# Changes to a minibinder against a desulfoferrodoxin iron-binding domain

The target was a desulfoferrodoxin ferrous iron-binding domain-containing protein from unclassified Bacillota.

Target sequence: MYFYTTKENKKILLISSELVNDSNLVLLNANTNDAAIEKHVPVVTIDGNKVNVFVGEVVHPMLEEHLISHIILETNKEVKIVKLTHNDEPKAEFILNDEKPIAVYEYCSLHSLWKKEINE

Starting binder sequence: MITYLDDFDITVTVKEDEAIITDKDGNEIPVEIDDNKLELVLKDGDDEIDFNFIYKDGDWVLHVKIV

Co-folded model of the target and the binder:
Amino acid sequence: MYFYTTKENKKILLISSELVNDSNLVLLNANTNDAAIEKHVPVVTIDGNKVNVFVGEVVHPMLEEHLISHIILETNKEVKIVKLTHNDEPKAEFILNDEKPIAVYEYCSLHSLWKKEINE
Amino acid sequence: MITYLDDFDITVTVKEDEAIITDKDGNEIPVEIDDNKLELVLKDGDDEIDFNFIYKDGDWVLHVKIV
Repeated sequence: MYFYTTKENKKILLISSELVNDSNLVLLNANTNDAAIEKHVPVVTIDGNKVNVFVGEVVHPMLEEHLISHIILETNKEVKIVKLTHNDEPKAEFILNDEKPIAVYEYCSLHSLWKKEINE
Repeated sequence: MITYLDDFDITVTVKEDEAIITDKDGNEIPVEIDDNKLELVLKDGDDEIDFNFIYKDGDWVLHVKIV
């Protein structure tokens, strides 16, 4: 999955299954920011058909100016998205419907995109 | 090509001869592709964003313009 912002702001505009080559878009590279890995890499727990996500091993703050705004599950069938506000906890639950989980992403308003691959 | 448009909570799925818009509730709306193109002009507050999906040489290309 490919995540893009505009050049003008750090707000996610689109998420695509294929690479988009457009001069108005900035491709986000997961796990490349210098911020704390333990607060940003999603912790993923699978229980039957439930995927529970918590960001991260050490809880990330949820403030208007610094929050986890998105938690995203990529499966072999679709992309499932949970949007969060500063009044929410940095967690999400997804339900799998005859699909295989591939990766979980989170977007931090200050520290950009982070990814956890799901290997079996 | 599957593209989620974040501000609009829709997913655009384009194939060689068909396109589908899926909303946040899972409702699917078939959309016609005209001349290997699909253009969506969507409003985000006072701004308009033009999403142009073009089928070219066996691939879909997306162009984005903020109006």

All structures and binding effects described here were predicted by computation, and none was measured.

## Round 1: D6K/D9E

Given D6K/D9E, the model expected greatly diminished binding relative to the starting design. Binder D6, in a loop, and D9, on strand 2, had both formed salt bridges with target K83, and D6 had also hydrogen-bonded to target H70. The variant could not be placed reliably on the target. Lysine at position 6 may have been repelled by K83, although the longer acid at position 9 could also have contributed.

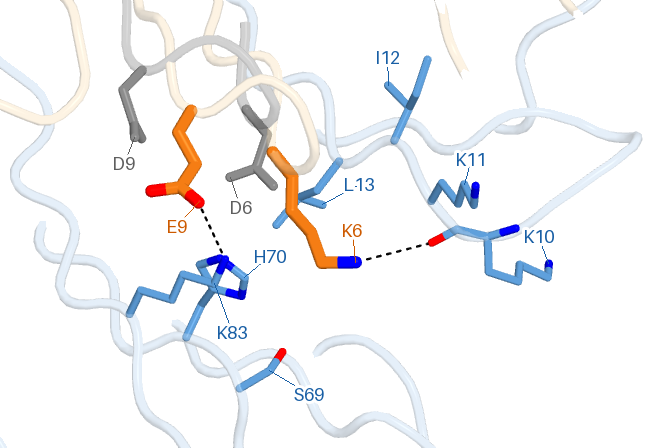
D6K/D9E near target H70 and K83, with old side chains in gray, new ones in orange and target residues in blue. Only one of the repeated predictions is pictured each time, with dashes for its possible hydrogen bonds; the description keeps to bonds found in a majority of the models.

## Round 2: I2V/Y4F

After I2V/Y4F, the predicted affinity was lower than that of the incumbent, still the starting design. On binder strand 1, I2 and Y4 had paired through their backbones with target S17 and I15. Y4 had also rested against target I15 and I81 and hydrogen-bonded to K83. Phenylalanine lacks the hydroxyl for that bond, a possible cause of the decline, but the modelled complex was too uncertain to confirm it.

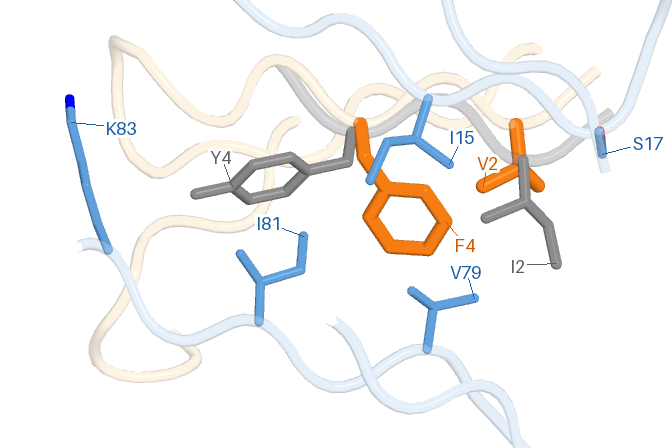
I2V/Y4F with target I15, S17, V79, I81 and K83.

## Round 3: D9E/H63F

The D9E/H63F changes were predicted to make the binder bind worse. Binder D9 had been paired with target K83, while H63, on strand 7, had only grazed target D22. Glutamate kept the charge but altered its reach, and phenylalanine put a nonpolar ring near an acid. Either might have been unfavorable, and no dependable structure emerged to distinguish them.

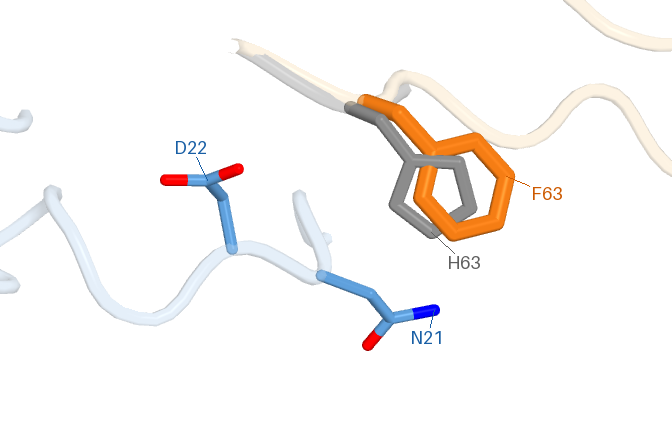
H63F beside target N21 and D22.

## Round 4: Y4F/I66K

In the Y4F/I66K variant, the binder's modelled hold on the target was much weaker. Binder position 4 again lost the hydroxyl that could reach target K83. On strand 7, I66 had lain against target T6, and lysine replaced that compact hydrophobic group with a flexible, charged one. The binding arrangement was unresolved. The drop exceeded that in round 2, hinting at a cost from I66K, although the accompanying changes differed.

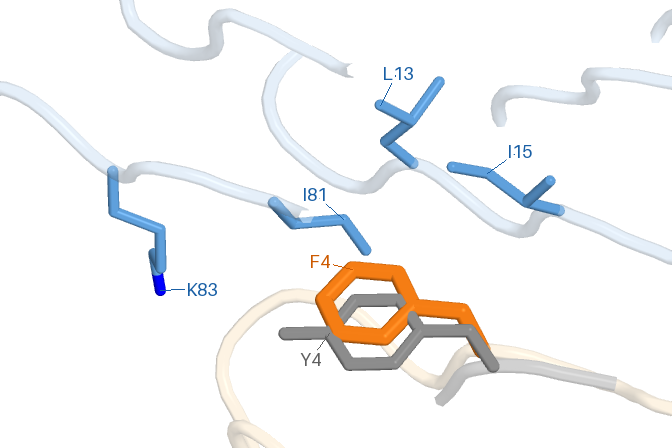
Y4F with target L13, I15, I81 and K83.

## Round 5: D6L/D7N

Given D6L/D7N, the model expected greatly improved binding, and this variant became the incumbent. Binder L6 kept the backbone pairing with target L13 and gave up the aspartate's polar contacts with H70 and K83. In exchange, it nestled among target L13, L14, I15, H70, I72 and I81, a largely hydrophobic patch that plausibly suited leucine better than a charged group.

In the same loop, binder D7 had only brushed target K11. N7 hydrogen-bonded to the backbone of target K11 and L13, lay against I12, and bonded to K83 through its own backbone. Elsewhere, binder Y4 reached target V79, binder F8 met target I12, and binder D47 formed a salt bridge with target K11, while the bridge from binder D9 to target K83 was lost. The gain could not be divided between the two changes.

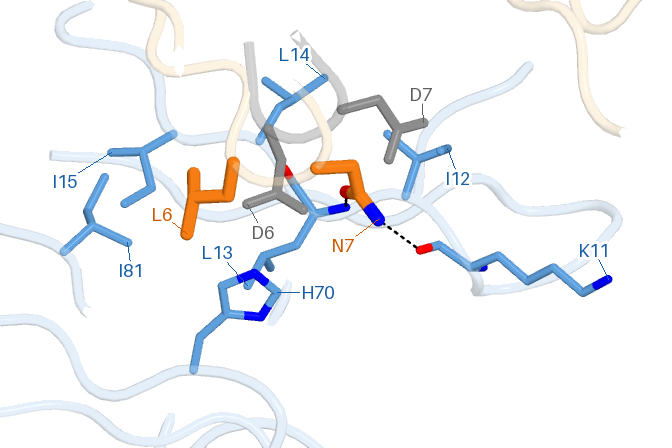
D6L/D7N with target K11, I12, L13, L14, I15, H70 and I81.

## Round 6: L6I/N7D

After L6I/N7D, the predicted affinity was far lower than the incumbent's. Binder I6 still touched target L13, I15, H70 and I81, but lost L14, I72 and the backbone pairing with L13. Isoleucine branches closer to the main chain than leucine and may have fitted the patch less well. Binder D7 bonded to target H70 and the L13 backbone, but the asparagine's contacts with K11, I12 and K83 disappeared.

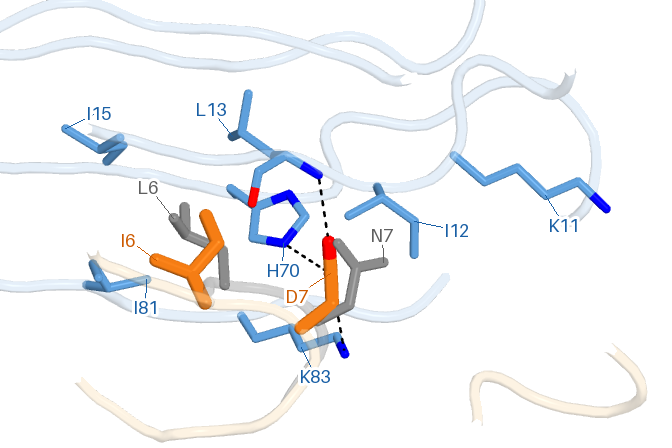
L6I/N7D with target K11, I12, L13, I15, H70, I81 and K83.

## Round 7: Y4V/N7Y

Y4V/N7Y was predicted to make the binder bind much worse. Binder Y4 had covered target I15, V79 and I81, a surface that valine was probably too short to span. Tyrosine at binder position 7 put a bulky ring where a small amide had bonded to the backbone of target K11 and L13. These explanations remained tentative because the model did not settle on a complex.

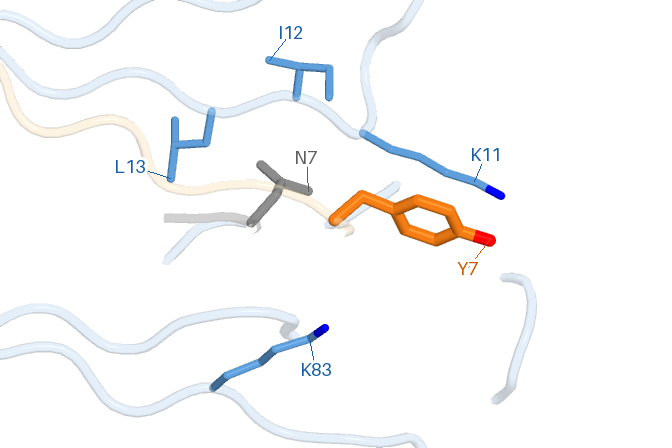
N7Y near target K11, I12, L13 and K83.

## Round 8: I2Y/L6F

In the I2Y/L6F variant, the computed hold on the target was much weaker. Binder Y2 preserved the backbone bonds to target S17 and added side-chain contact with it. Binder F6 occupied much of the leucine's patch, reaching target F3 but losing I81. Around it, binder Y4 lost target V79, N7 lost its bond to target K83, and F8 left target I12. The larger ring may have displaced its neighbors, although Y2 could not be excluded as a cause.

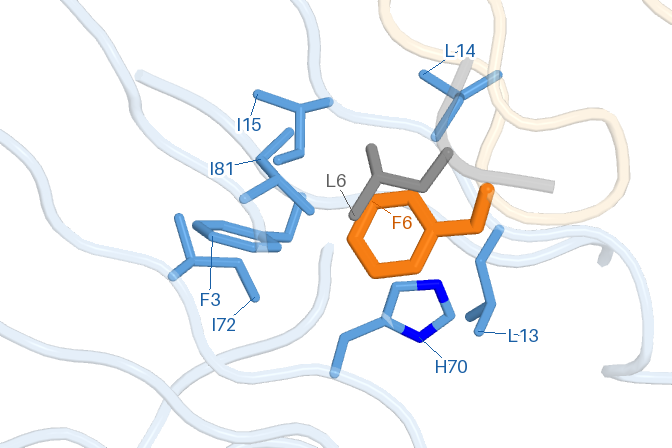
L6F among target F3, L13, L14, I15, H70, I72 and I81.

## Round 9: L5M/D47R

Given L5M/D47R, the model expected sharply diminished binding. Binder L5, on strand 1, had leaned on target L14, and D47, on strand 6, had formed a salt bridge with target K11. Arginine turned that attraction into a potential repulsion, while methionine offered a more flexible hydrophobic contact. With no trustworthy structure for the variant, neither effect could be verified.

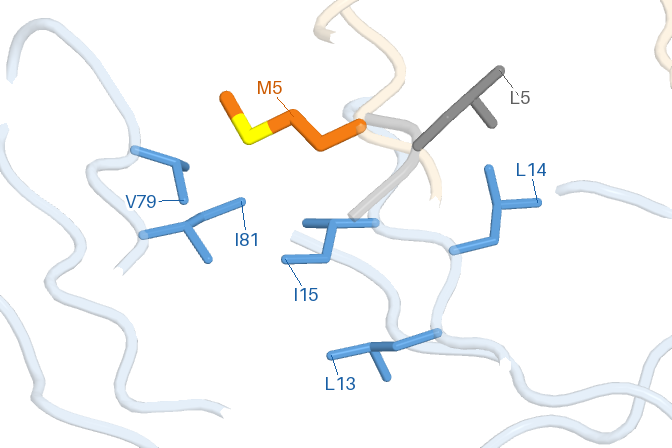
L5M with target L13, L14, I15, V79 and I81.

## Round 10: Y4M/F51M

After Y4M/F51M, the predicted affinity was lower. Binder M4 kept the backbone pairing with target I15 and contact with I15 and V79, but no longer reached I81, suggesting poorer coverage than the tyrosine ring gave. On strand 6, binder F51 had skimmed target I12 and L14, whereas M51 made no lasting contact. Binder N7 also lost its bond to target K11, and binder L6 and F8 lost target L14 and I12, respectively. New polar links from binder D9 and D47 to target K83 and N9 apparently did not compensate.

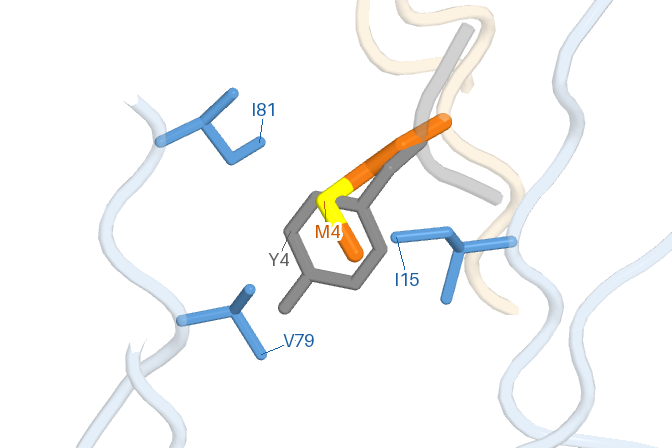
Y4M with target I15, V79 and I81.

## Round 11: D44E/D47Q

D44E/D47Q was predicted to make the binder bind better, and both changes were carried forward in the new incumbent. Binder Q47 exchanged the salt bridge with target K11 for a hydrogen bond to target N9, a suitable partner for a neutral amide. On strand 5, E44 touched target I12 more lightly than D44 had, and binder F8 lost its contact with that residue.

Meanwhile, the backbone of binder L6 gained a hydrogen bond to target H70, and binder D9 regained its salt bridge with target K83. The benefit may therefore have been indirect, through a better-seated loop.

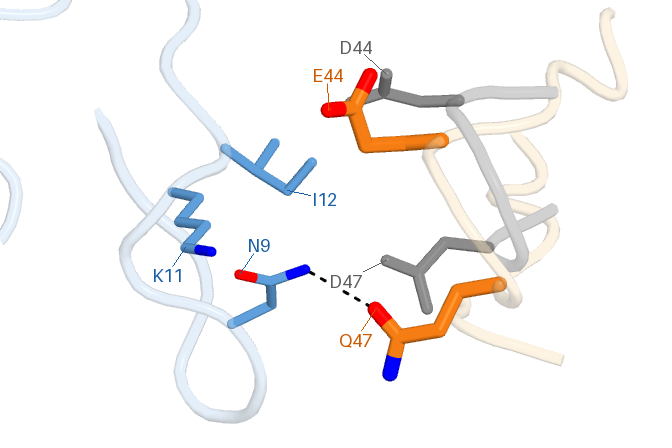
D44E/D47Q with target N9, K11 and I12.

## Round 12: I2L/N7S

In the I2L/N7S variant, the modelled hold was weaker than the new incumbent's. Binder L2 retained the backbone bonds to target S17. Binder S7 reproduced the asparagine's hydrogen bonds to target K11, L13 and K83, but no longer lay against I12. That loss suggested that side-chain size mattered here alongside hydrogen bonding, although I2L may have shared the cost.

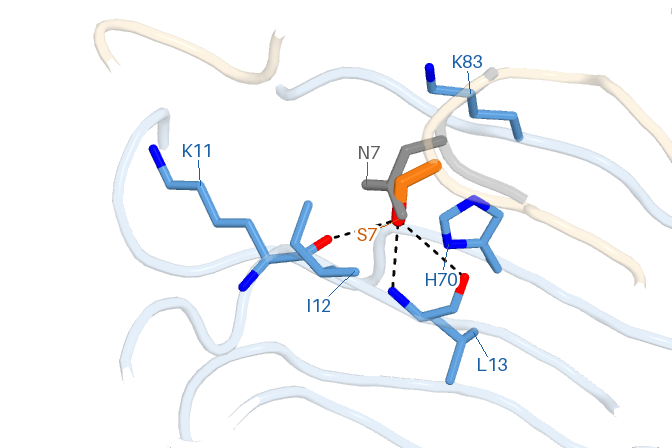
N7S with target K11, I12, L13, H70 and K83.

## Round 13: I10L/K37E

Given I10L/K37E, the model expected essentially unaltered binding, and the incumbent was retained. Binder positions 10 and 37, on strands 2 and 5, had no persistent contact with the target before or after. Their place outside the interface probably explained why even a charge reversal was tolerated.

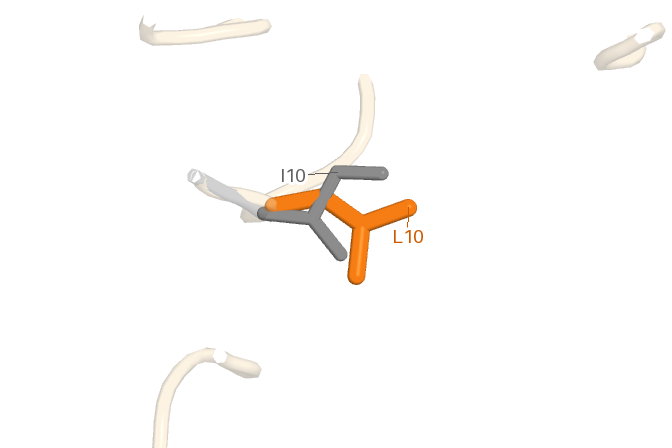
I10L, with no target residue close enough to be drawn.

## Round 14: N7D/I66L

After N7D/I66L, the predicted affinity was lower. Binder L66 touched target T6 and E8 just as isoleucine had. Binder D7 kept target I12 and the L13 backbone, gained a hydrogen bond to H70 and a salt bridge with K83, and lost the K11 backbone. Binder E44 also paired with target K83, while D9 ceased to do so, and binder L6 lost its backbone bonds to target L13 and H70.

The L13 pairing had also vanished with N7D in round 6. Unlike asparagine, aspartate has no side-chain hydrogen-bond donor, and its attraction to H70 and K83 may have pulled the loop out of position.

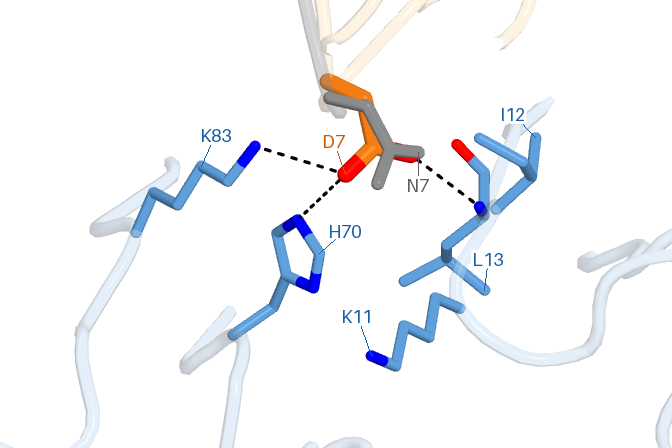
N7D with target K11, I12, L13, H70 and K83.

## Round 15: M1G/L62G

M1G/L62G was predicted to make the binder bind much worse. Binder M1, at the start of strand 1, had rested on target E18, and L62, on strand 7, on target V20. Glycine removed both side chains and could also have loosened the strands, since it favors β-structure poorly. The variant had no well-defined position on the target.

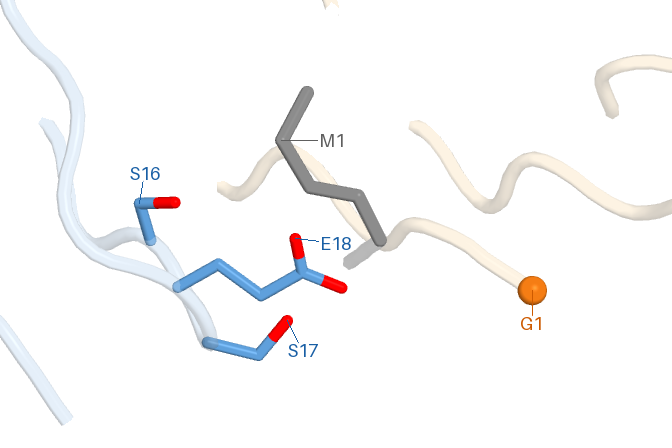
M1G near target S16, S17 and E18, with the variant laid onto the earlier design's pose.

## Round 16: L6I/V64K

In the L6I/V64K variant, the computed hold on the target was far weaker. Binder L6 had filled the hydrophobic patch around target I15, I72 and I81. On strand 7, binder V64 had contacted target L25 while its backbone bonded to target D22 and N24. The new complex was too uncertain to interpret, but the result agreed with a poor fit for isoleucine in round 6, and a charge beside L25 may have added to the penalty.

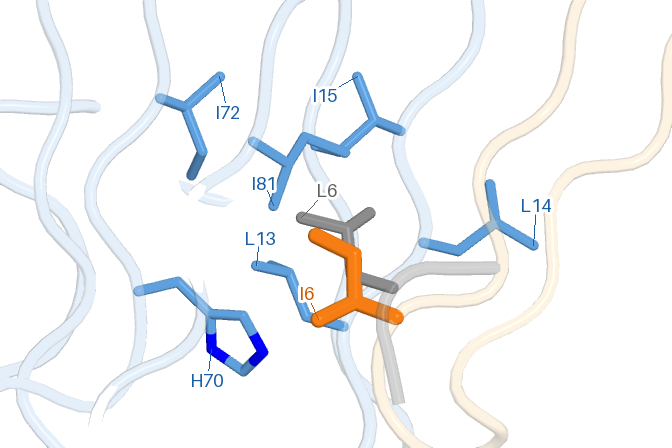
L6I among target L13, L14, I15, H70, I72 and I81.

## Round 17: Q47R/I49T

Given Q47R/I49T, the model expected diminished binding. On strand 6, binder R47 bonded to the backbone of target E8 in place of the glutamine's bond to target N9. Binder T49 still touched target I12, but offered less hydrophobic surface than isoleucine. Either difference might have outweighed the new contacts of binder T3 and F51 with target L14. As in round 9, arginine also brought positive charge toward the loop bearing target K11.

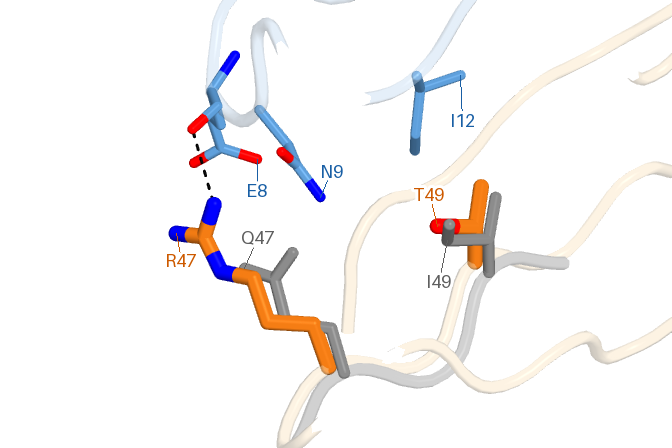
Q47R/I49T with target E8, N9 and I12.

## Round 18: I2V/N7L

After I2V/N7L, the predicted affinity was lower. Binder V2 preserved the backbone bonds to target S17, and binder T3 gained contact with target L14. Binder L7 lay against target K11 and I12 and kept its backbone bond to K83, but its nonpolar side chain could not bond to the backbone of K11 or L13. This complemented round 12: serine had kept those bonds without the packing, and leucine the packing without the bonds.

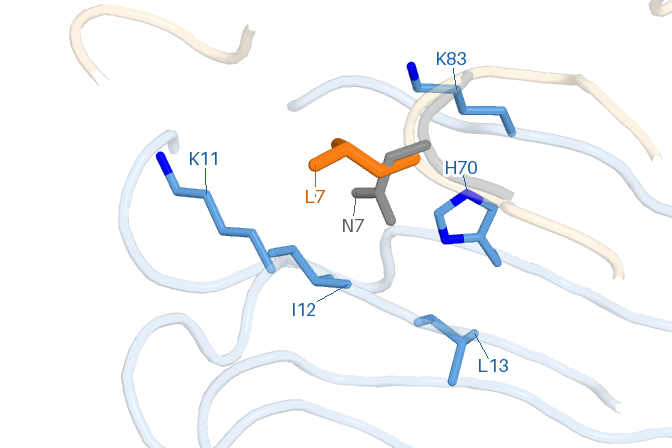
N7L with target K11, I12, L13, H70 and K83.

## Final design and what the predictions favored

The best design was the round 11 incumbent, carrying D6L/D7N/D44E/D47Q. It had a confidently modelled interface and was predicted to bind far better than the starting design.

Final binder sequence: MITYLLNFDITVTVKEDEAIITDKDGNEIPVEIDDNKLELVLKEGDQEIDFNFIYKDGDWVLHVKIV

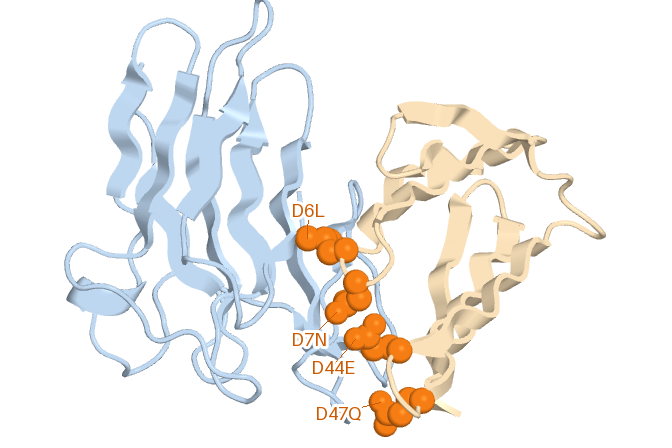
The whole final complex, with the target in pale blue, the binder in pale orange and side chains that differ from the start as orange spheres.

The predictions favored a binder whose first strand and following loop paired, backbone to backbone, with target S17, I15 and L13 through positions 2, 4 and 6. Because changes came in pairs, the individual side-chain preferences were inferences. Position 4 favored tyrosine over target I15, V79 and I81. Position 6 favored leucine in the patch formed by target L13, L14, I15, H70, I72 and I81. Position 7 favored asparagine, which both bonded to the backbone of target K11 and L13 and lay against I12.

Around this core, the preferred design placed binder D9 by target K83 and the neutral Q47 by target N9, with E44 at the margin. Hydrophobic binder residues M1, L5, I49, L62, V64 and I66 met target E18, L14, I12, V20, L25 and T6, respectively.

The predictions argued against charged, β-branched or aromatic residues at binder position 6, and against acidic, very small or bulky hydrophobic ones at position 7. Variants with arginine at 47, lysine at 64 or 66, or glycine at 1 and 62 were also disfavored. Added salt bridges did not ensure better predicted binding, which more often went with close hydrophobic fit and intact hydrogen bonds to the target's backbone.